Researcher: The target is a lipoprotein from Flavobacterium, possibly one domain of it: MIDKIKTLINCVLLITLFSSCNNGILQDSEIKEAKVIIVKSGDKNLYASLCIYYYEKGEYESTLPYSLVMAYKYNDRDAYYNIYRTMIQINNGGEFNYETIKKLDKTSKEFALQNLIKSANLGCNSAKNELEKYHLEGTLKK

The starting minibinder is: EEEEEEEEEEEEVKKKQEEEVKDLREEKLEENKDDKPAQQLLQKFMQMFNILINSGTTHSVKFYVKVFEDFIFILELL

Modelled complex:
Amino acid sequence: MIDKIKTLINCVLLITLFSSCNNGILQDSEIKEAKVIIVKSGDKNLYASLCIYYYEKGEYESTLPYSLVMAYKYNDRDAYYNIYRTMIQINNGGEFNYETIKKLDKTSKEFALQNLIKSANLGCNSAKNELEKYHLEGTLKK
Amino acid sequence: EEEEEEEEEEEEVKKKQEEEVKDLREEKLEENKDDKPAQQLLQKFMQMFNILINSGTTHSVKFYVKVFEDFIFILELL
């Protein structure tokens, strides 16, 4: 009887978590757990949901630590692109404008482009298209 | 005239590529260690903080505190 109750509780907990993730919208109460799972497992769906949570709040910088984890610990293609995009947004009042790269200091520009190139080399089409705007498509593997 | 600029750019690119290859070889040699992902990630966090602090854009104190708090949280998990 106690084992059946524990099993039922675990199933309810799993269904509740699945329902929240299924909507793709993280609630404030879910953020800490999502961060733990992202860091320990590299869950791409939770990472995407965490990014949306912060993007909707205009807190683009809050995604950077988790993008670094996903990119440099888990080699996630889209996380490298997100680092590039976020570097532009935090230096342009939250707006993503490709022309902003010209305004960045040398070190910020180099870091942003390094991540953009890495993303494109892993097959990110958005990153490849961005490199064409900078006339850097020659840096890609063919 | 244009030839001088092309030679300077090609030489700089070649030096950067040689440094990148050397750095990649060093990373590859260290890649077989158990703590390589954590070590590489810490290096990237330090790089990012230096970039943000020394950037030409002035950010609020809240901006840096949020990023730093998440960094500490991640380090405690690693």
């Amino acid at each position: 009887m106690i084992d059946k109750i524990k099993t039922l509780i675990n199933c309810v907990l799993l269904i509740t978590l699945f329902s929240s993730c299924n909507n793709g919208i993280l609630q404030d109460s879910e953020i800490k757990e999502a961060k733990v799972i992202i860091v320990k497992s590299g869950d791409k769906n939770l990472y995407a949901s965490l990014c949306i949570y912060y993007y909707e709040k205009g807190e683009y910088e809050s995604t950077l630590p988790y993008s670094l984890v996903m990119a440099y610990k888990y080699n996630d293609r889209d996380a490298y692109y997100n680092i590039y995009r976020t570097m532009i947004q935090i230096n342009n009042g939250g707006e993503f404008n490709y022309e902003t790269i010209k305004k960045l200091d040398k070190t910020s520009k180099e870091f942003a482009l390094q991540n953009l190139i890495k993303s494109a080399n892993l097959g990110c089409n958005s990153a490849k298209n961005e490199l064409e705007k900078y006339h850097l498509e020659g840096t890609l593997k063919k | 005239e244009e030839e001088e600029e092309e030679e300077e750019e090609e030489e700089e690119v070649k030096k950067k590529q040689e440094e990148e290859v050397k750095d990649l070889r060093e990373e590859k040699l260290e890649e077989n260690k158990d703590d390589k992902p954590a070590q590489q990630l810490l290096q990237k966090f330090m790089q990012m903080f230096n970039i943000l602090i020394n950037s030409g854009t002035t950010h609020s104190v809240k901006f840096y505190v949020k990023v730093f708090e998440d960094f500490i949280f991640i380090l405690e998990l690693l």

Modeller: All structures and binding effects here come from computation, not measurement.

Researcher: What does M48W do? In the binder's second helix, M48 rests against the target's L64 and L68.

Modeller: Predicted affinity decreases. Tryptophan keeps L64 and reaches the target's I90 and F111, but leaves L68. The ring may be too bulky to settle where methionine sits.

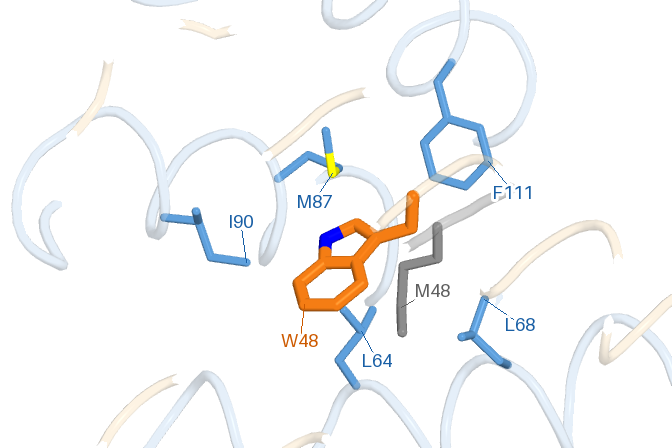
M48W near the target's L64, L68, I90 and F111, with the old side chain gray, the new one orange and target residues blue. Each close-up shows one of several predicted models, with close polar atoms joined by dashes; a bond that most other predictions lack is treated as absent in the text.

Researcher: What about I51R/F63K? I51 lies against the target's T107, S108 and F111, and F63, in the third helix, against its E61 and I90.

Modeller: Predicted affinity falls sharply. R51 and K63 form salt bridges with the target's D105 and E61, but give up T107, F111 and I90. Exposed charge pairs probably cannot replace that nonpolar packing.

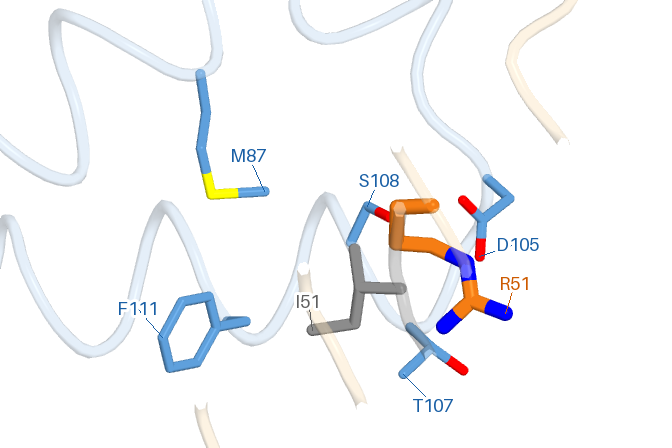
I51R beside the target's D105, T107, S108 and F111.

Researcher: And I51L/L52K? Next to I51, L52 only grazes the target's I90.

Modeller: This is expected to hurt badly. L51 keeps isoleucine's partners and adds the target's M87, while K52 meets its D105 and S108. However, the binder's T57 and H59 lose the target's N91 and I90, so either mutation may unsettle that loop.

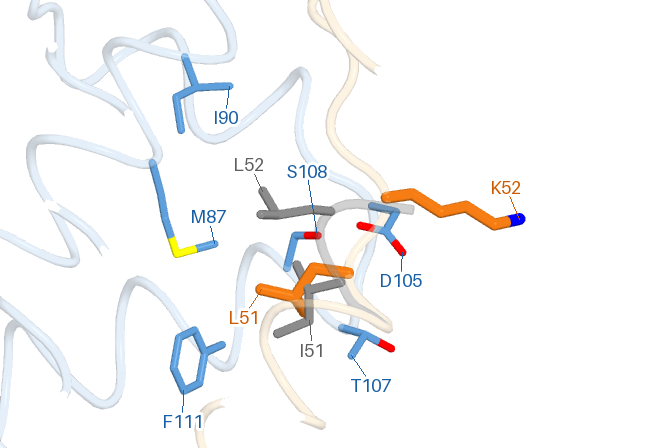
I51L/L52K among the target's M87, I90, D105, S108 and F111.

Researcher: How does M48L/F71V fare? M48 touches the target's L64 and L68, while F71, in the third helix, just brushes its P65.

Modeller: Predicted affinity increases, and this mutant becomes the parent. L48 keeps both leucine contacts, and V71 sits against P65. Compact side chains may let the helices seat better, though neither mutation can be credited alone.

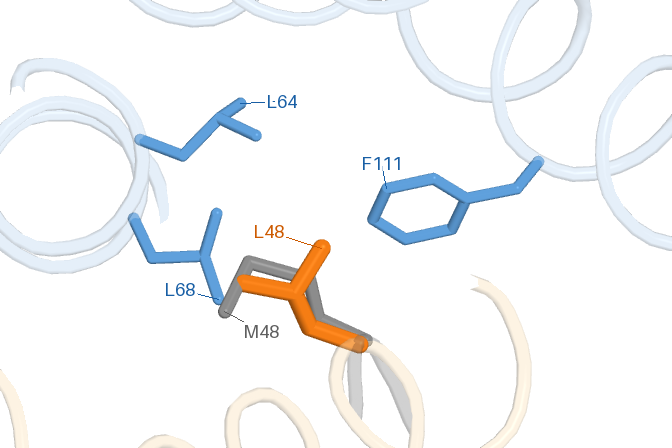
M48L with the target's L64, L68 and F111.

Researcher: What of L52M, at the position that grazes the target's I90?

Modeller: Predicted affinity is essentially unchanged, so the parent stays. Methionine finds no lasting partner, suggesting that this contact contributes little.

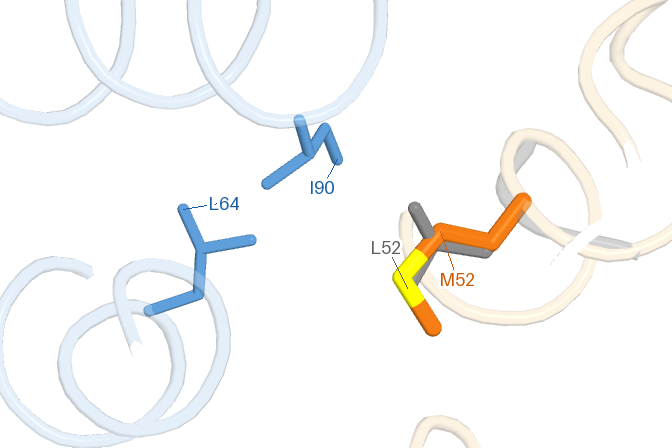
L52M near the target's L64 and I90.

Researcher: Take F45W/L77M. F45, in the second helix, covers the target's P65 and L68; L77, late in the third, meets its V36 and V39.

Modeller: The pair is expected to hurt. Both keep their partners, with W45 adding the target's V69 and M77 its K40. The contacts don't explain the loss.

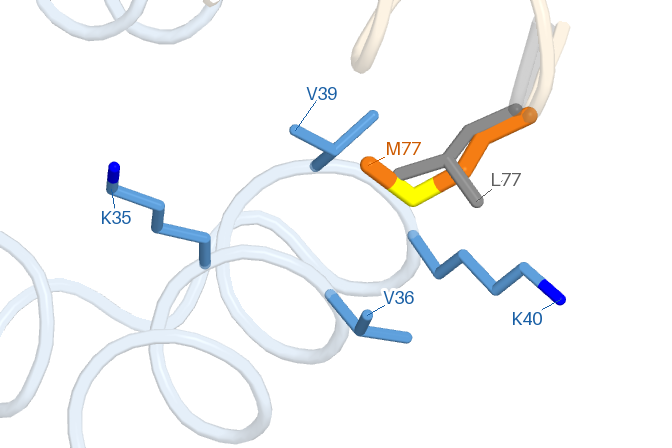
L77M alongside the target's V36, V39 and K40.

Researcher: What happens with H59N/K66I? H59, in the loop, touches the target's I90, and K66, in the third helix, forms salt bridges with its E59 and E61.

Modeller: There is a large decrease in predicted affinity. N59 loses steady contact, I66 merely leans on E61, and the binder's T57 loses its hydrogen bond to the target's N91. A loosened loop or a nonpolar group beside acidic residues could be responsible.

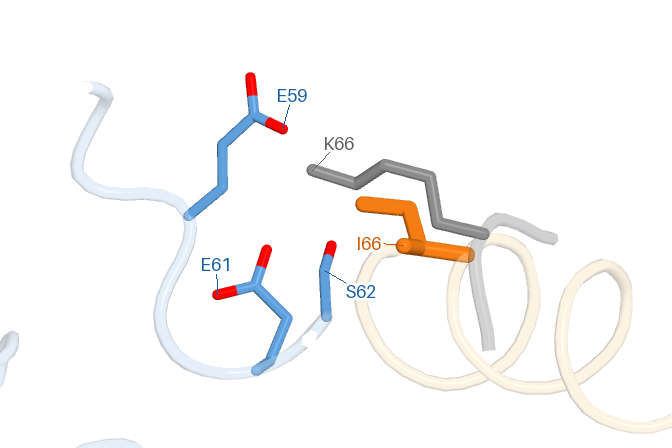
K66I facing the target's E59, E61 and S62.

Researcher: And K44P? K44, in the second helix, lies along the target's L68 and Y72.

Modeller: Predicted affinity decreases. Proline keeps both partners, but the binder's L41 loses L68. Lacking a backbone NH, proline probably distorts the helix.

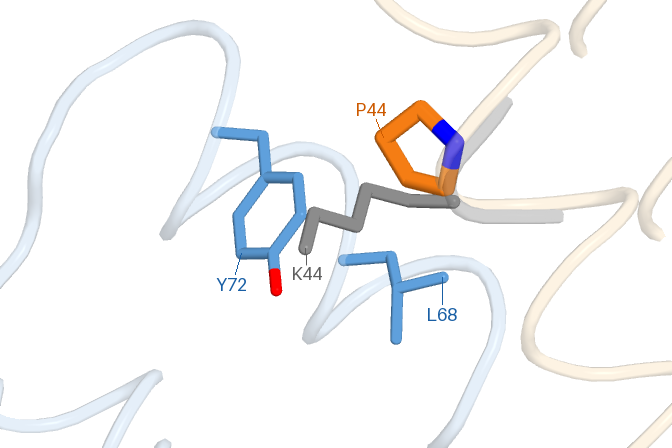
K44P next to the target's L68 and Y72.

Researcher: How about I51V/L78F? I51 contacts the target's T107, S108 and F111, and the terminal L78 its K73.

Modeller: Predicted affinity holds about level, and the parent is kept. Valine preserves isoleucine's contacts, and F78 adds the target's V39. A smaller branched side chain seems adequate at 51, at least in this pairing.

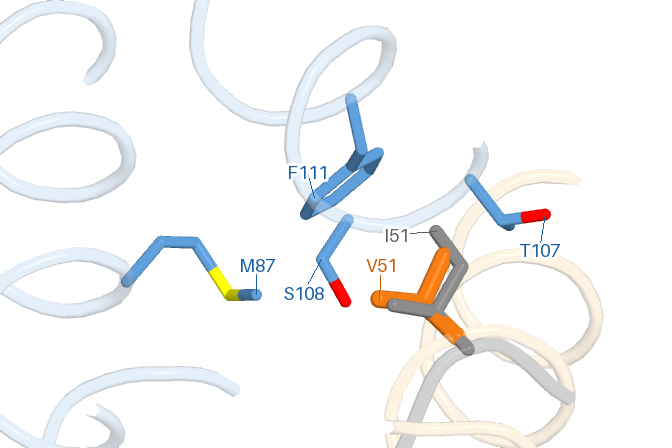
I51V against the target's T107, S108 and F111.

Researcher: What does K66N/D70E do? K66 pairs with the target's E59 and E61. D70, a turn further on, forms a salt bridge with its K35, hydrogen bonds to its Y66 and touches its P65.

Modeller: It is expected to help, and becomes the parent. N66 trades the salt bridges for a hydrogen bond to E61. E70 keeps aspartate's partners, hydrogen bonds to the target's Y54 and touches its S62. Glutamate's longer reach is a plausible reason, although N66 may contribute.

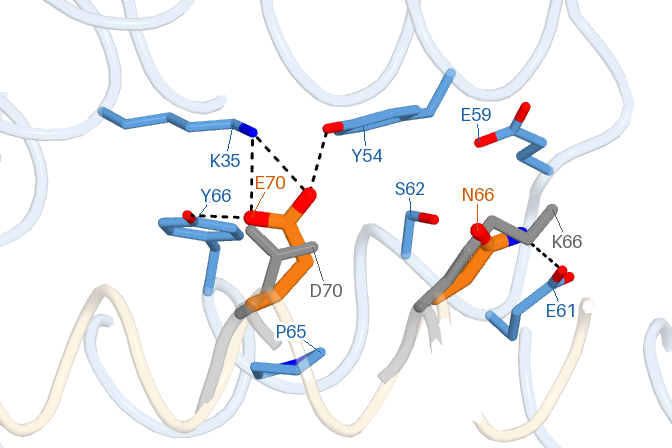
K66N/D70E with the target's K35, Y54, E59, E61 and Y66.

Researcher: What about E20L? E20, in the first helix, makes a salt bridge with the target's K109.

Modeller: Predicted affinity increases, so E20L is carried forward. Leucine has no stable target contact, but the binder's P37 now meets the target's K73, and its Q40 hydrogen bonds to the backbone of the target's Y72. The effect looks indirect, perhaps a shift in how the helices sit.

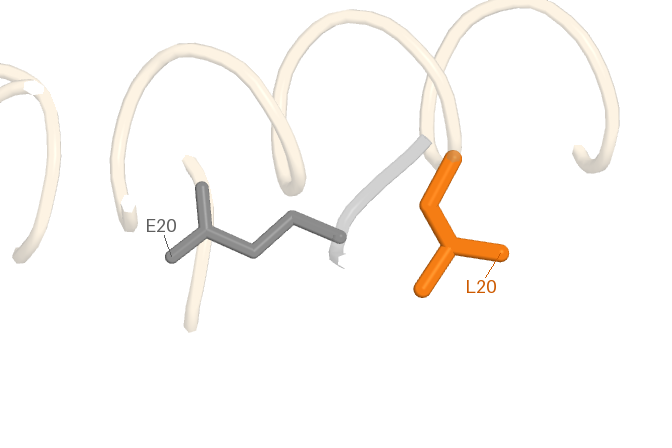
E20L, with the old binder laid onto the new pose and no target residue near enough to draw.

Researcher: Consider Q40N/S55A. Q40, in the second helix, touches the target's Y72 and bonds to its backbone; S55, in the loop, hydrogen bonds to the target's N91.

Modeller: Together they are expected to hurt. N40 still touches Y72, and A55 skims the target's D105 and S108, but both hydrogen bonds disappear. Asparagine's shorter reach or the missing hydroxyl could account for it.

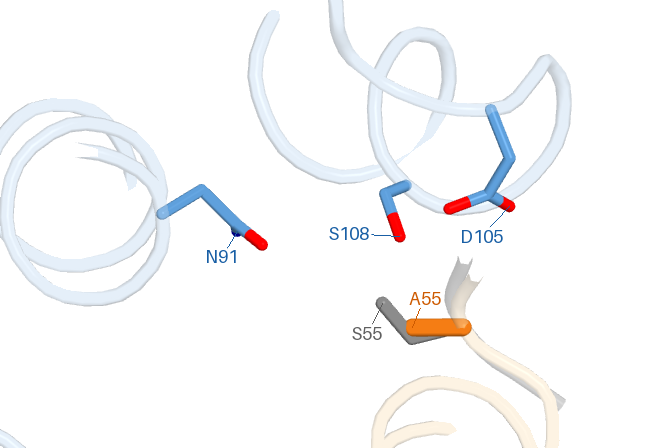
S55A near the target's N91, D105 and S108.

Researcher: And Q40E/T57I? Q40 has those Y72 contacts, and the loop's T57 hydrogen bonds to the target's N91.

Modeller: Predicted affinity hardly moves, leaving the parent in place. E40 and I57 touch the same partners without hydrogen bonds, and the binder's G56 loses its backbone bond to the target's D105. Packing may compensate.

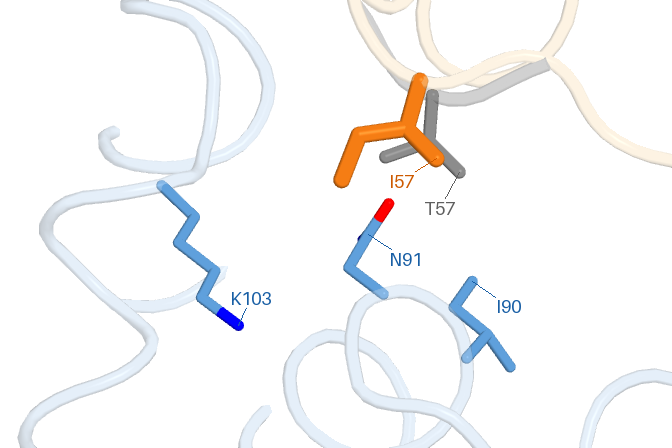
T57I with the target's I90, N91 and K103.

Researcher: What does Q40N do alone, replacing the glutamine against the target's Y72?

Modeller: It lowers predicted affinity. Asparagine scarcely reaches Y72. Since the equally long glutamate seems tolerated without glutamine's hydrogen bond, length probably matters more than that bond.

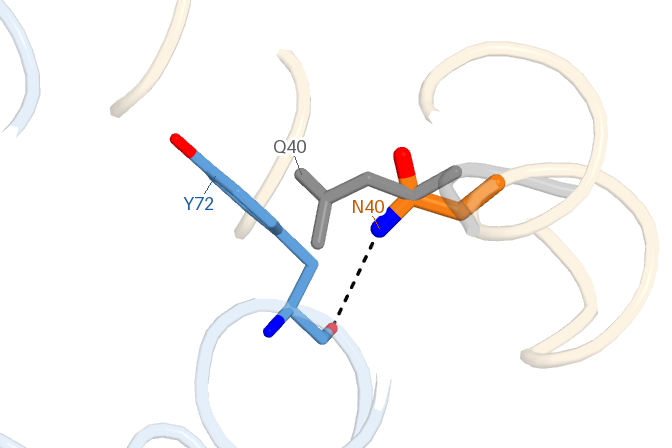
Q40N beside the target's Y72.

Researcher: And T57I alone, replacing the threonine bonded to the target's N91?

Modeller: No real change is predicted, and it isn't kept. Isoleucine rests on N91, and the binder's G56 again loses the target's D105. Those hydrogen bonds appear replaceable.

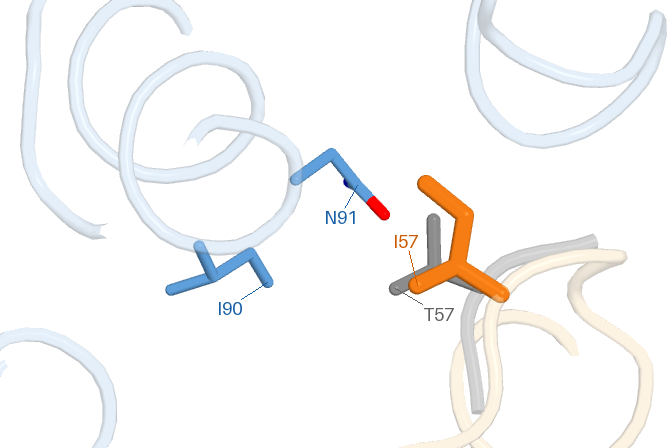
T57I near the target's I90 and N91.

Researcher: How does F45W/T57L fare? F45 covers the target's P65 and L68, and T57 bonds to its N91.

Modeller: Predicted affinity drops steeply. W45 adds the target's V69 and a hydrogen bond to P65's backbone, and L57 touches N91. Yet the binder's Q40 loses the target's Y72, and K44 loses L68. Tryptophan may wedge the helix away, but it never appears alone, so L57 could share the cost.

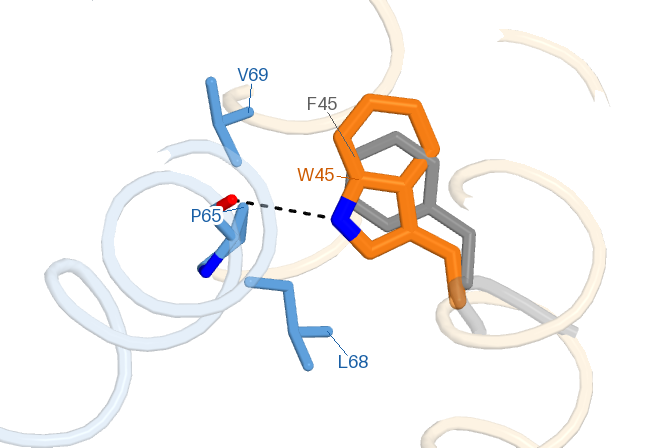
F45W over the target's P65, L68 and V69.

Researcher: What about L41M/L78W? L41, in the second helix, sits against the target's L68 and V69, while L78 now only brushes its K73.

Modeller: That is expected to hurt. M41 extends to the target's Y72 and K73, and W78 meets its V39, but the binder's P37 and Q40 lose their contacts. The newcomers may crowd out their neighbours.

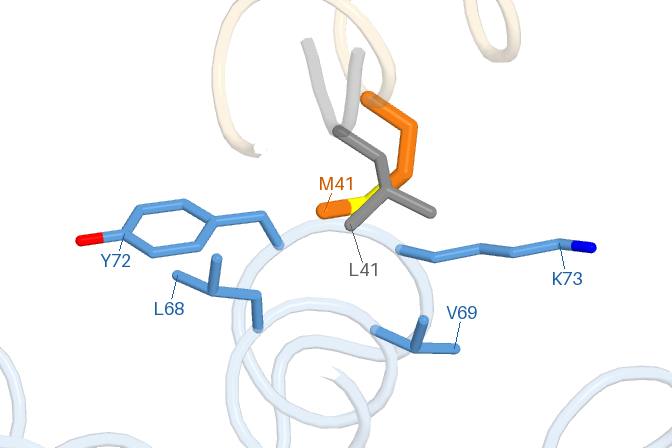
L41M among the target's L68, V69, Y72 and K73.

Researcher: And F45Y/L48I? F45 touches the target's P65 and L68, and L48 its L64 and L68.

Modeller: Predicted affinity stays about the same, as does the parent. Y45 hydrogen bonds to P65's backbone and I48 adds the target's M87 and F111, while the binder's K44 and G56 lose the target's L68 and D105. Gains and losses may cancel.

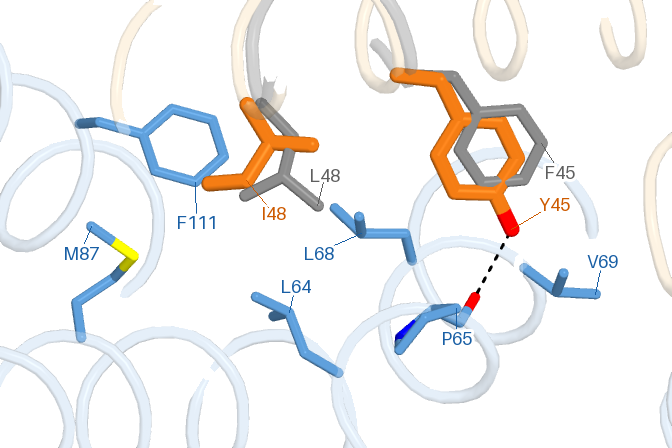
F45Y/L48I with the target's L64, P65, L68, M87 and F111.

Researcher: What does S55E/T57V do? Both loop residues hydrogen bond to the target's N91.

Modeller: The predicted effect is negligible, so neither is adopted. E55 only skims the target's D105, and V57 its N91, again suggesting that the loop's hydrogen bonds are dispensable.

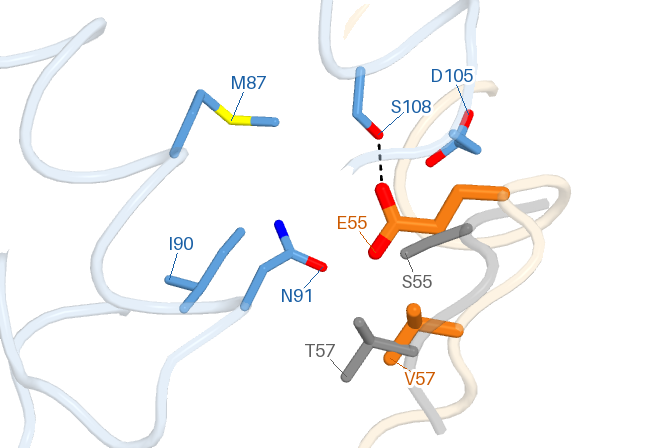
S55E/T57V near the target's N91, D105 and S108.

Researcher: Which design is best overall?

Modeller: The one carrying E20L/M48L/K66N/D70E/F71V, with a confidently modelled interface and far better predicted affinity than the start: EEEEEEEEEEEEVKKKQEELVKDLREEKLEENKDDKPAQQLLQKFMQLFNILINSGTTHSVKFYVNVFEEVIFILELL

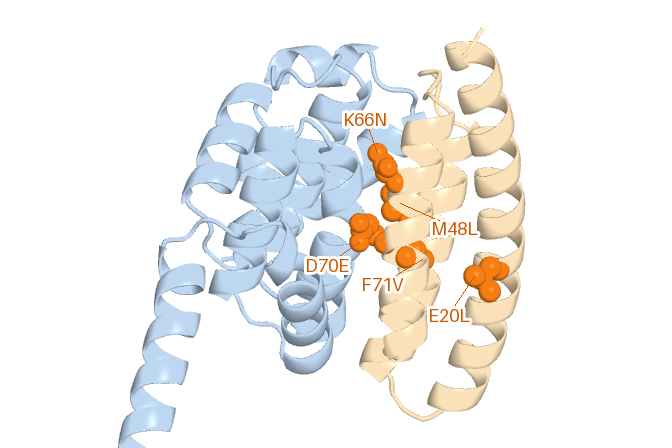
The final complex, with the target pale blue, the binder pale orange and side chains that differ from the start as orange spheres.

Researcher: What does this target want from a binder?

Modeller: The predictions favor moderately sized nonpolar side chains over the target's L64, P65, L68 and V69, supplied by the binder's L41, F45, L48, V71 and I74. They favor a branched nonpolar residue at 51 against the target's F111, and keeping the binder's H59 and F63 by its I90. The binder's F73 and L77 extend the packing to the target's V36.

Among polar positions, they favor glutamate at 70 for the target's K35, Y54 and Y66, together with asparagine at 66 for its E61, and glutamine's length at 40 to reach its Y72. Leucine at 20 is preferred, apparently indirectly, while 55 and 57 tolerate some changes.

They disfavor tryptophan at 48, proline at 44 and asparagine at 40. Tryptophan at 45 and positive charges at 51, 52 or 63 also look risky, though these appear only in combinations. Extra contacts do not reliably raise predicted affinity, especially when neighbouring residues lose theirs.